# Tuning a nanobody against an MPN domain-containing protein

A phenylalanine on a target helix was the landmark of this site, with four nanobody side chains gathered around it. The target was an MPN domain-containing protein from Dehalococcoidia bacterium DG_22. Every structure and binding outcome here was computed, not measured.

Target sequence: MFTIEKHYIDEMIAHAHQEGPIECCGVLGGRDGRVLKLYQATNAEHSRYCYNIESQDLFRINRECEENGWQFLAIYHSHPDSQAYPSPTDVRLAALWPDSLYFIVSLLSPEDPEVRAFRIRDGEVTEETIEIV

Starting nanobody: QVQLVQSGGGLVQAGGSLRLSCAASVRLPGNSFTGWYRQAPGKQRELVADILRDGAAYYADSGKGRFTISRDNAKNTVYLQMNRLKPEDTAVYYCHARSFPNSGESAWGQGTQVTVSS

Structure prediction before any mutation:
């Protein structure tokens, strides 16, 4: 179970809508398992996944997290045309982010966005329950 | 637990060059930052340069234009080339590595003294 304030969920959804047909991505930073800031990131050219965040965004996010004593708690990205579930490609690329928590925002039904969270280890997908507070 | 072993450093005349090395005992999983920090006596530790696994780099203003960070992924080693050194660059230099997500997978090197004489 992962606890997160509602406004962070709303921010992910808004970011997904803003990018439209292109996958958005970002990072959830915080401390002691508590999200303290959502970082919207630039999806690197030709990238479909968060692991290709624009490098200057990664350096900026890393510096701020280090200055505050925060960690990268989770990565998020959107599925503009598919369900909120890791694709086969997502599973294969999860090796770049071992033991990460992945939030996926689906806009398959744009008026009813779906947000789910997963852990992916050795190709095995396990859903993490989200507790919105 | 990853260990970072530093080498290089020492005494150099102003205007000279040094290359620092930071070798990791194992490759950090996933994407990672590896960077160089420095601490002069009586001052806070400050970032000098940082590099991602794909080679993208960031430079703090203090060394921009004079310092170059690079990596050799086959050797799990990151380098800091320091040119046109100034007495103000005198400090203990530390390498630091961390991976995504940060769940305690980070490490500091033991530190390397750099002394630049006038």
């Amino acid at each position: 179970m992962f606890t997160i304030e509602k406004h962070y969920i709303d921010e992910m959804i808004a970011h997904a809508h803003q990018e439209g047909p292109i996958e958005c991505c970002g990072v959830l930073g915080g401390r002691d398992g508590r999200v303290l800031k959502l970082y919207q990131a630039t999806n690197a050219e030709h990238s479909r996944y968060c692991y290709n965040i624009e490098s200057q965004d990664l350096f900026r996010i890393n510096r701020e997290c280090e200055e505050n004593g925060w960690q990268f708690l989770a990565i998020y990205h959107s599925h503009p045309d598919s369900q909120a579930y890791p694709s086969p490609t997502d599973v294969r690329l999860a090796a770049l982010w071992p033991d990460s928590l992945y939030f996926i925002v689906s806009l398959l039904s744009p008026e009813d966005p779906e947000v789910r969270a997963f852990r992916i280890r050795d190709g095995e997908v396990t859903e993490e329950t989200i507790e919105i507070v | 637990q990853v260990q970072l072993v530093q080498s290089g450093g020492g005494l150099v005349q102003a205007g000279g060059s040094l290359r620092l090395s930071c070798a990791a005992s194992v490759r950090l999983p996933g994407n990672s930052f590896t960077g160089w920090y420095r601490q002069a006596p009586g001052k806070q530790r400050e970032l000098v340069a940082d590099i991602l696994r794909d080679g993208a780099a960031y430079y703090a203003d203090s060394g921009k234009g004079r310092f170059t960070i690079s990596r050799d992924n086959a050797k799990n080693t990151v380098y800091l080339q320091m040119n046109r050194l100034k007495p103000e660059d005198t400090a203990v230099y530390y390498c630091h590595a961390r991976s995504f997500p940060n769940s305690g997978e980070s490490a500091w090197g033991q530190g390397t003294q750099v002394t630049v004489s006038s």

Numbering runs sequentially along each chain, not by an antibody scheme. Initially, binder F33, D50, L52 and Y58 surrounded that phenylalanine, F59, while binder R98 reached target N62 and E66. Each round mutated the baseline, meaning the best nanobody so far.

## Round 1: I51Y and H96K

Binder I51 in CDR2 grazed target F59, and H96 in CDR3 grazed target E66. If tested, the pair would be expected to come out level with the baseline. K96 formed a salt bridge with target E66 and binder P101 gained contact with target W97, while the tyrosine stayed peripheral. An added charge pair was evidently not enough, and neither mutation was kept.

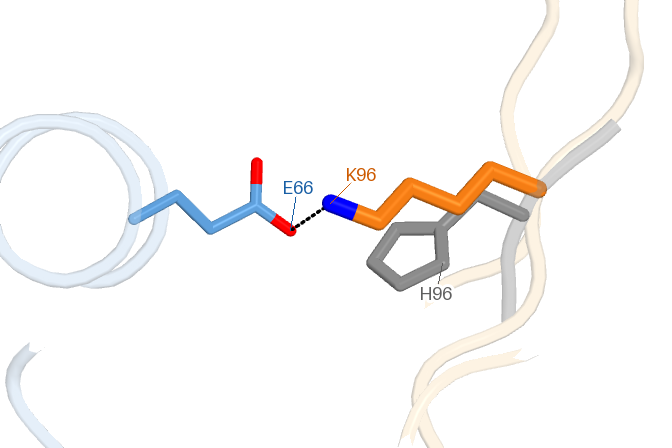
H96K beside target E66, with the old side chain gray, the new one orange and the target blue. Each close-up shows one of several predicted models, with close polar atoms joined by dashes; the text goes by what most predictions agree on, which may be fewer bonds.

## Round 2: N31Y

Binder N31 in CDR1 shared a backbone hydrogen bond with target L96. Computed binding for N31Y was essentially unaltered, so asparagine stayed. The tyrosine preserved that bond and leaned on target L58, L96 and W97. The backbone link may have mattered more than the extra packing.

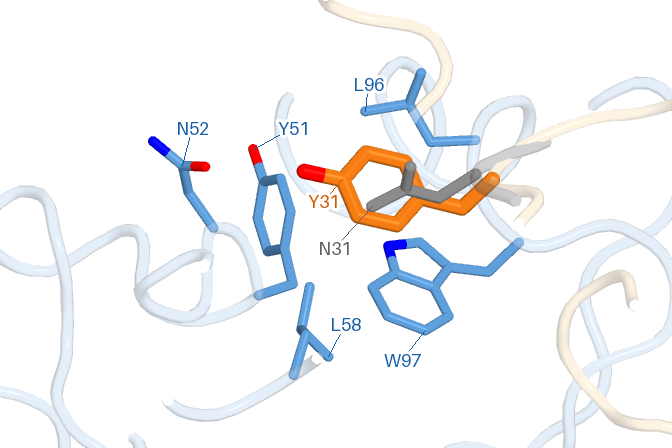
N31Y with target Y51, N52, L58, L96 and W97.

## Round 3: F33I and N102R

Binder F33 in CDR1 rested against target L58, F59 and N62, while N102 in CDR3 brushed target F72. With both mutations, predicted affinity held, and the baseline stood. I33 kept the same partners and R102 met target D99, but binder Y37 lost its hydrogen bond to target E66. The mutations could have been individually neutral or could have cancelled out.

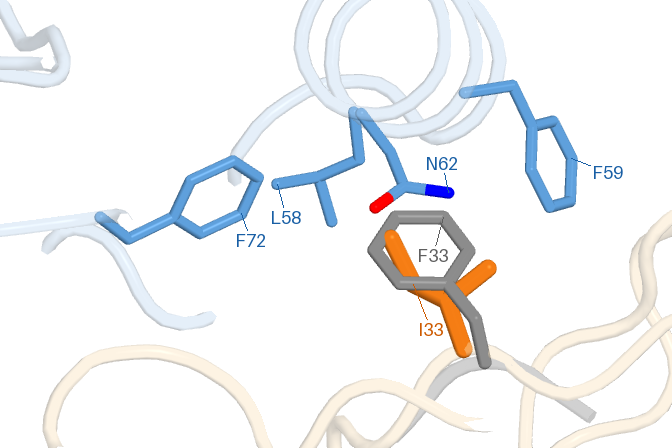
F33I with target L58, F59, N62 and F72.

## Round 4: N31W and D50I

Binder N31 held the backbone link to target L96, and D50 in CDR2 touched target F59 and hydrogen-bonded to N62. The prediction was that this pair greatly weakened binding, and it was dropped. No reliable pose emerged to explain why. A bulky indole and a lost polar contact were both plausible causes.

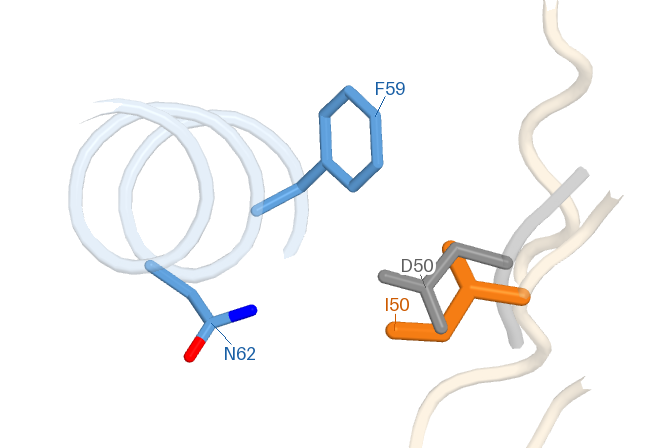
D50I with target F59 and N62.

## Round 5: F100L and N102A

In CDR3, binder F100 lay against target L58, F72 and W97, and N102 skimmed target F72. In a test, this pair would be expected to finish ahead, and it became the baseline. L100 retained target F72 and W97 but gave up L58, while A102 just reached target P98. Smaller side chains may have let the loop settle more comfortably, though neither could be credited alone.

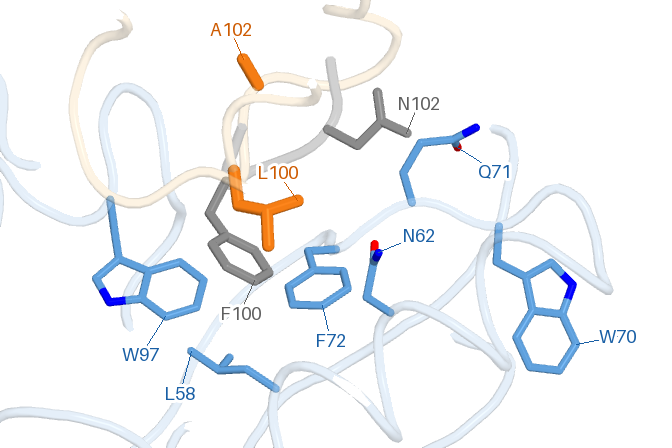
F100L and N102A with target L58, N62, W70, Q71, F72 and W97.

## Round 6: G30I

Binder G30 in CDR1 lay at the fringe of target A95, L96 and P98. Computed binding for G30I was weaker, so glycine stayed. The nanobody shifted, placing I30 against target N52. Despite some new contacts, binder N31 and R98 lost their hydrogen bonds to the backbones of target L96 and W70, respectively. The loop probably needed glycine's small size or flexibility.

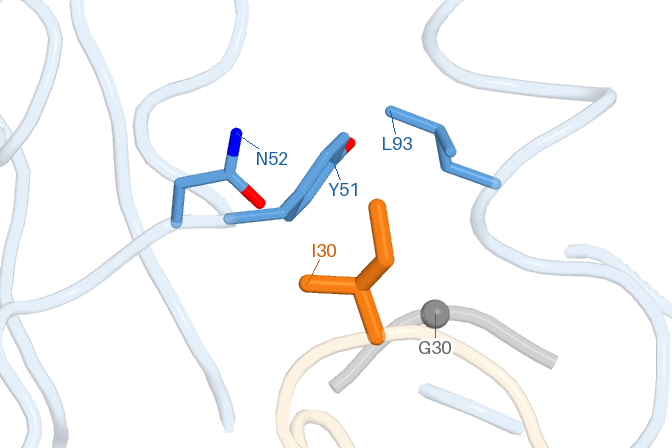
G30I with target Y51, N52 and L93, the old binder overlaid on the new pose.

## Round 7: L52W and A57D

In CDR2, binder L52 nestled against target S55, L58 and F59, and A57 grazed F59. As a result of these mutations, predicted affinity fell sharply, and both were discarded. W52 no longer packed against target S55, and D57 only brushed target Q56 and F59. New hydrogen bonds appeared elsewhere, but binder R98 lost those to target N62 and W70. Either crowding or an unpartnered charge could have been responsible.

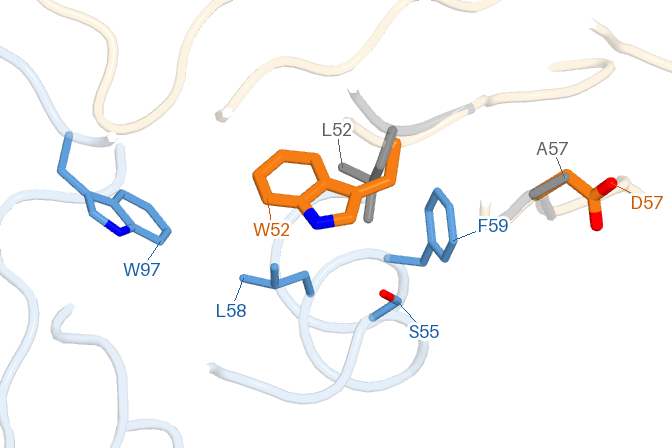
L52W and A57D with target S55, L58, F59 and W97.

## Round 8: F33S and A57G

Binder F33 covered target L58, F59 and N62, whereas A57 hardly reached F59. The modelling suggested that this pair weakened binding severely, so it was rejected. S33 merely skimmed target N62, and G57 remained marginal. Lost hydrophobic cover over the helix seemed the likeliest cause, although glycine might also have loosened CDR2.

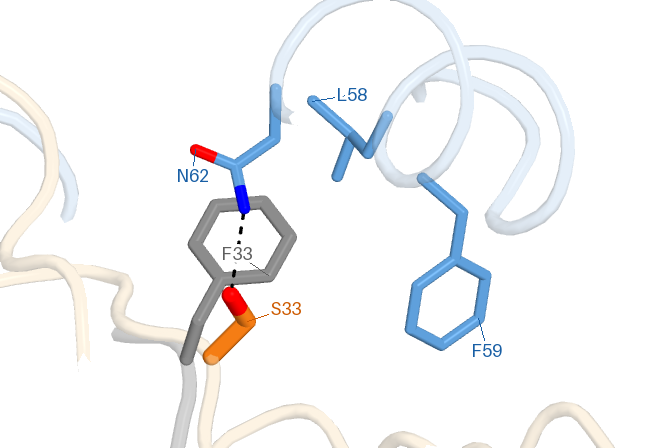
F33S with target L58, F59 and N62.

## Round 9: F33L and L52I

Binder F33 and L52 shared target L58 and F59, also touching N62 and S55, respectively. If tested, the pair would be expected to trail the baseline, which stayed. L33 kept its partners, but I52 lost target L58 and the pose moved. Binder D50 gained a hydrogen bond to target N62, while the links to the target backbone at L96 and W70 disappeared. Shape apparently mattered even among hydrophobic residues.

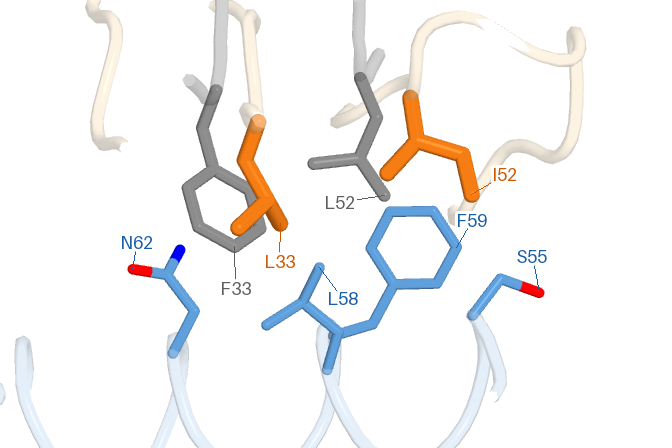
F33L and L52I with target S55, L58, F59 and N62.

## Round 10: A56S and P101S

Binder A56 in CDR2 lightly touched target S55 and F59, and P101 in CDR3 sat against target P98. Computed binding was tighter, and both mutations joined the baseline. The serines had the same partners as their predecessors, so contacts did not explain the gain. Removing proline might have freed the CDR3 backbone, but that mutation was not isolated.

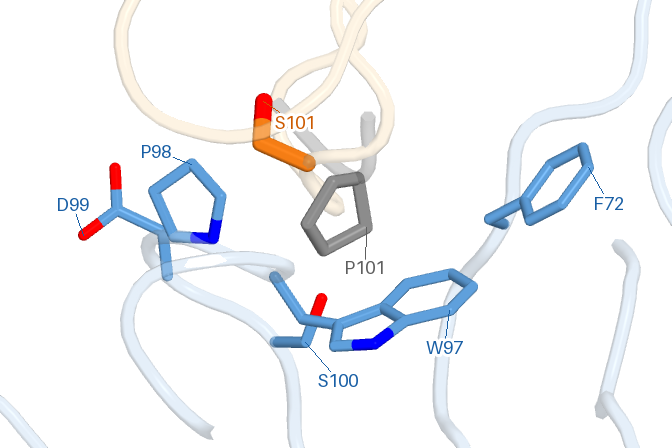
P101S with target F72, W97, P98, D99 and S100.

## Round 11: G30F

Binder G30 still made only glancing contact with target A95, L96 and P98. With G30F, predicted affinity decreased, and the mutation was dropped. The ring lay on target L96 and binder S56 hydrogen-bonded to target S55, but binder S101 left target P98. As with isoleucine, a large side chain seemed to cost more than its packing repaid.

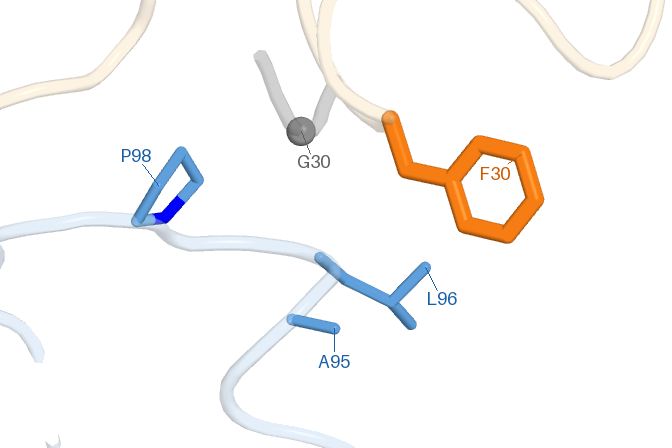
G30F with target A95, L96 and P98.

## Round 12: F33W and S99N

Binder F33 now contacted target L58, F59, N62 and F72, while S99 in CDR3 brushed target P98. The forecast was that these mutations weakened binding, and neither was kept. W33 lost target L58 and F59, N99 met target W97, and the nanobody repositioned, with R98 losing its hold on target N62 and E66. Tryptophan may have been too large for this spot.

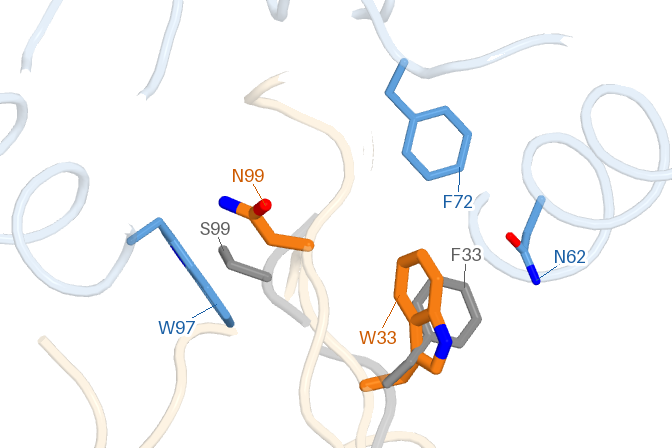
F33W and S99N with target N62, F72 and W97, the old binder overlaid on the new pose.

## Round 13: P29I and N31W

In CDR1, binder P29 grazed target P98, and N31 made its backbone bond to target L96. A test would be expected to place this pair behind the baseline, so it was set aside. Neither new residue held a steady target contact, and binder S101 lost target P98. Since tyrosine had been tolerated at binder position 31, the larger indole or the missing proline may have disturbed the loop.

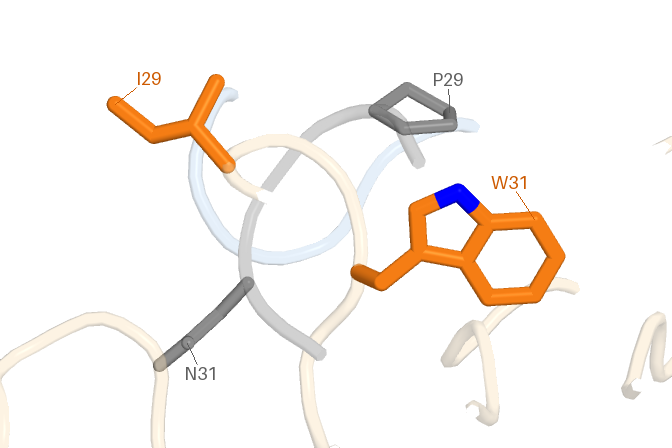
N31W and P29I, the old binder overlaid on the new pose, with no target residue near enough to draw.

## Round 14: A57W

Binder A57 sat at the edge of target F59. Computed binding for A57W was about the same, and alanine stayed. W57 made a backbone hydrogen bond with target Q56, and binder D50 bonded to target N62. Binder framework residues Y37 and R45 engaged target E66 as R98 stopped packing against it. These gains and losses may have balanced.

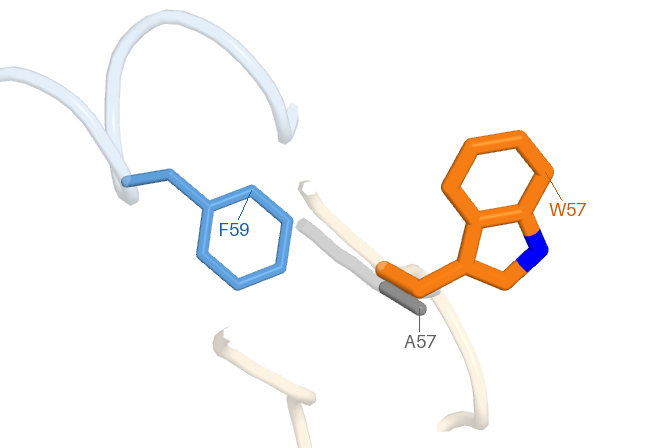
A57W beside target F59.

## Round 15: D50E and S103D

Binder D50 leaned on target F59, and S103 in CDR3 skimmed target Q71. After both mutations, predicted affinity held steady, leaving the baseline unchanged. The longer E50 kept target F59 and formed a salt bridge with R63, while D103 stayed peripheral. Binder S56 bonded to target S55, but binder S101 lost target P98. The new charge pair perhaps only repaid the cost of shedding water.

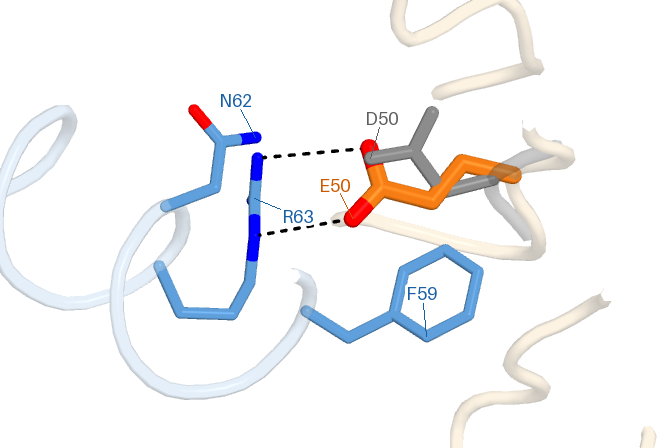
D50E with target F59, N62 and R63.

## Round 16: F33I

Binder F33 spanned target L58, F59, N62 and F72. The prediction was that F33I alone strengthened binding greatly, and it entered the baseline. I33 packed only against target F59 and N62, but CDR3 gained contacts: L100 reached target N62, and both S101 and A102 formed backbone hydrogen bonds with target F72.

Removing the ring probably made room for CDR3 to pair with that target strand. The same mutation had brought no gain in round 3, when the binder carried F100, P101 and R102, so its value seemed to depend on the surrounding sequence.

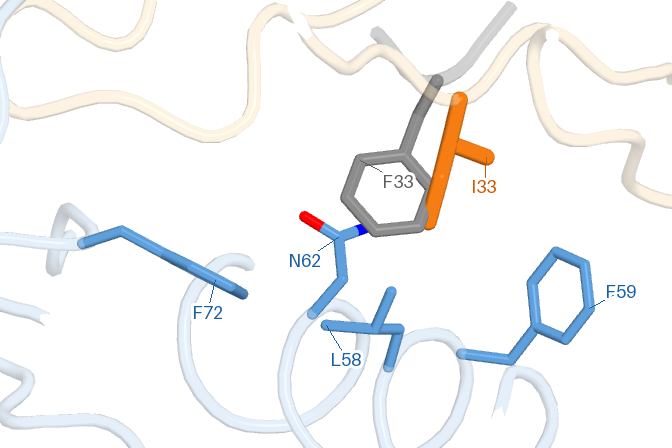
F33I with target L58, F59, N62 and F72.

## Round 17: G30L and S101W

Binder G30 bordered target A95, L96 and P98, and S101 paired with the backbone of target F72. If tested, these mutations would be expected to fall far behind the baseline, and both were rejected. L30 touched target L96, and W101 spread across target F72, A74, I75, W97 and S100. However, the backbone bonds from binder positions 31 and 101 vanished, and broader packing apparently could not replace them.

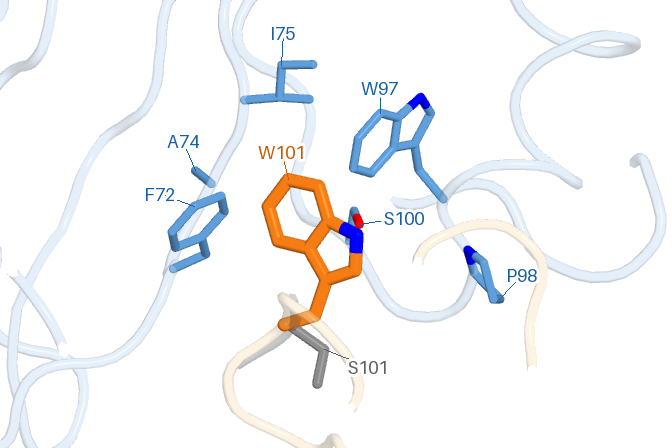
S101W with target F72, A74, I75, W97, P98 and S100.

## Round 18: L52N and R98L

Binder L52 rested on target S55, L58 and F59. R98 in CDR3 lay along target E66 and hydrogen-bonded to target N62 and the W70 backbone. Computed binding was far weaker, and the baseline stood. There was no trustworthy pose to inspect. The pair removed both a hydrophobic side chain and a hydrogen-bonding anchor, and either loss might have sufficed.

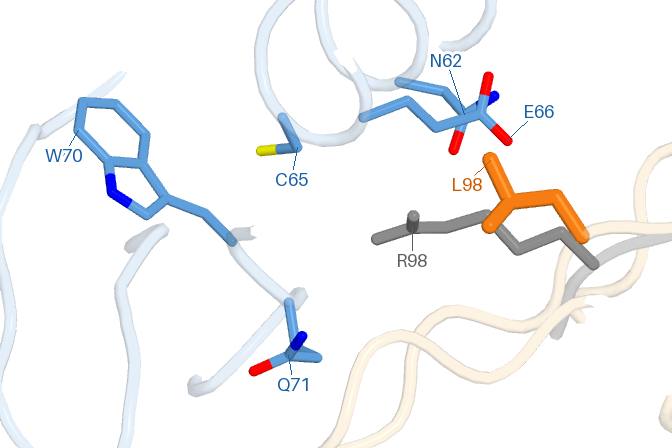
R98L with target N62, C65, E66, W70 and Q71, the variant overlaid on the earlier pose.

## The design with F33I, A56S, F100L, P101S and N102A

The best design came from round 16 and included the mutations from rounds 5 and 10. It had a confidently modelled interface and was predicted to bind far better than the start.

Final nanobody: QVQLVQSGGGLVQAGGSLRLSCAASVRLPGNSITGWYRQAPGKQRELVADILRDGSAYYADSGKGRFTISRDNAKNTVYLQMNRLKPEDTAVYYCHARSLSASGESAWGQGTQVTVSS

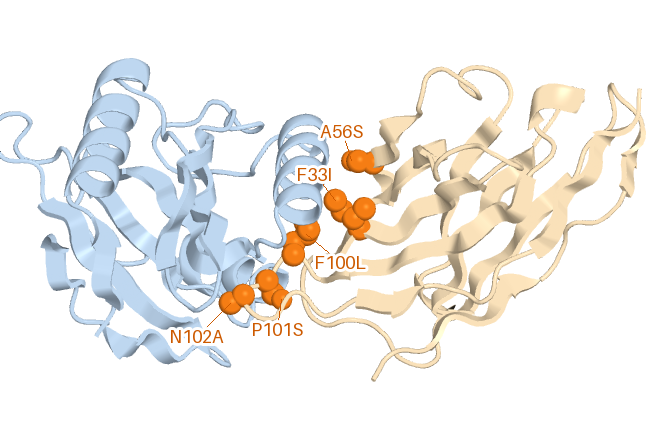
The final complex, with the target pale blue, the binder pale orange and side chains that differ from the start as orange spheres.

## What this target wanted

The predictions favored hydrophobic cover around target F59, supplied by binder I33, L52 and Y58, with D50 alongside. Isoleucine did best at binder position 33 once the other retained mutations were present. Serine, leucine and tryptophan there all lost, as did every replacement of L52, though always with a second mutation.

In CDR3, the favored design kept R98 for target N62, E66 and W70, and placed L100 against target F72 and W97. Small residues at binder positions 101 and 102 accompanied backbone pairing with target F72. In CDR1, the predictions favored G30 and an intact backbone bond from N31 to target L96.

Variants with extra salt bridges to target E66 or R63 offered no predicted advantage. The things to avoid were bulk at binder position 30, probably tryptophan at 31, 33, 52 or 101, and mutations that traded hydrogen bonds to the target backbone for more side-chain packing.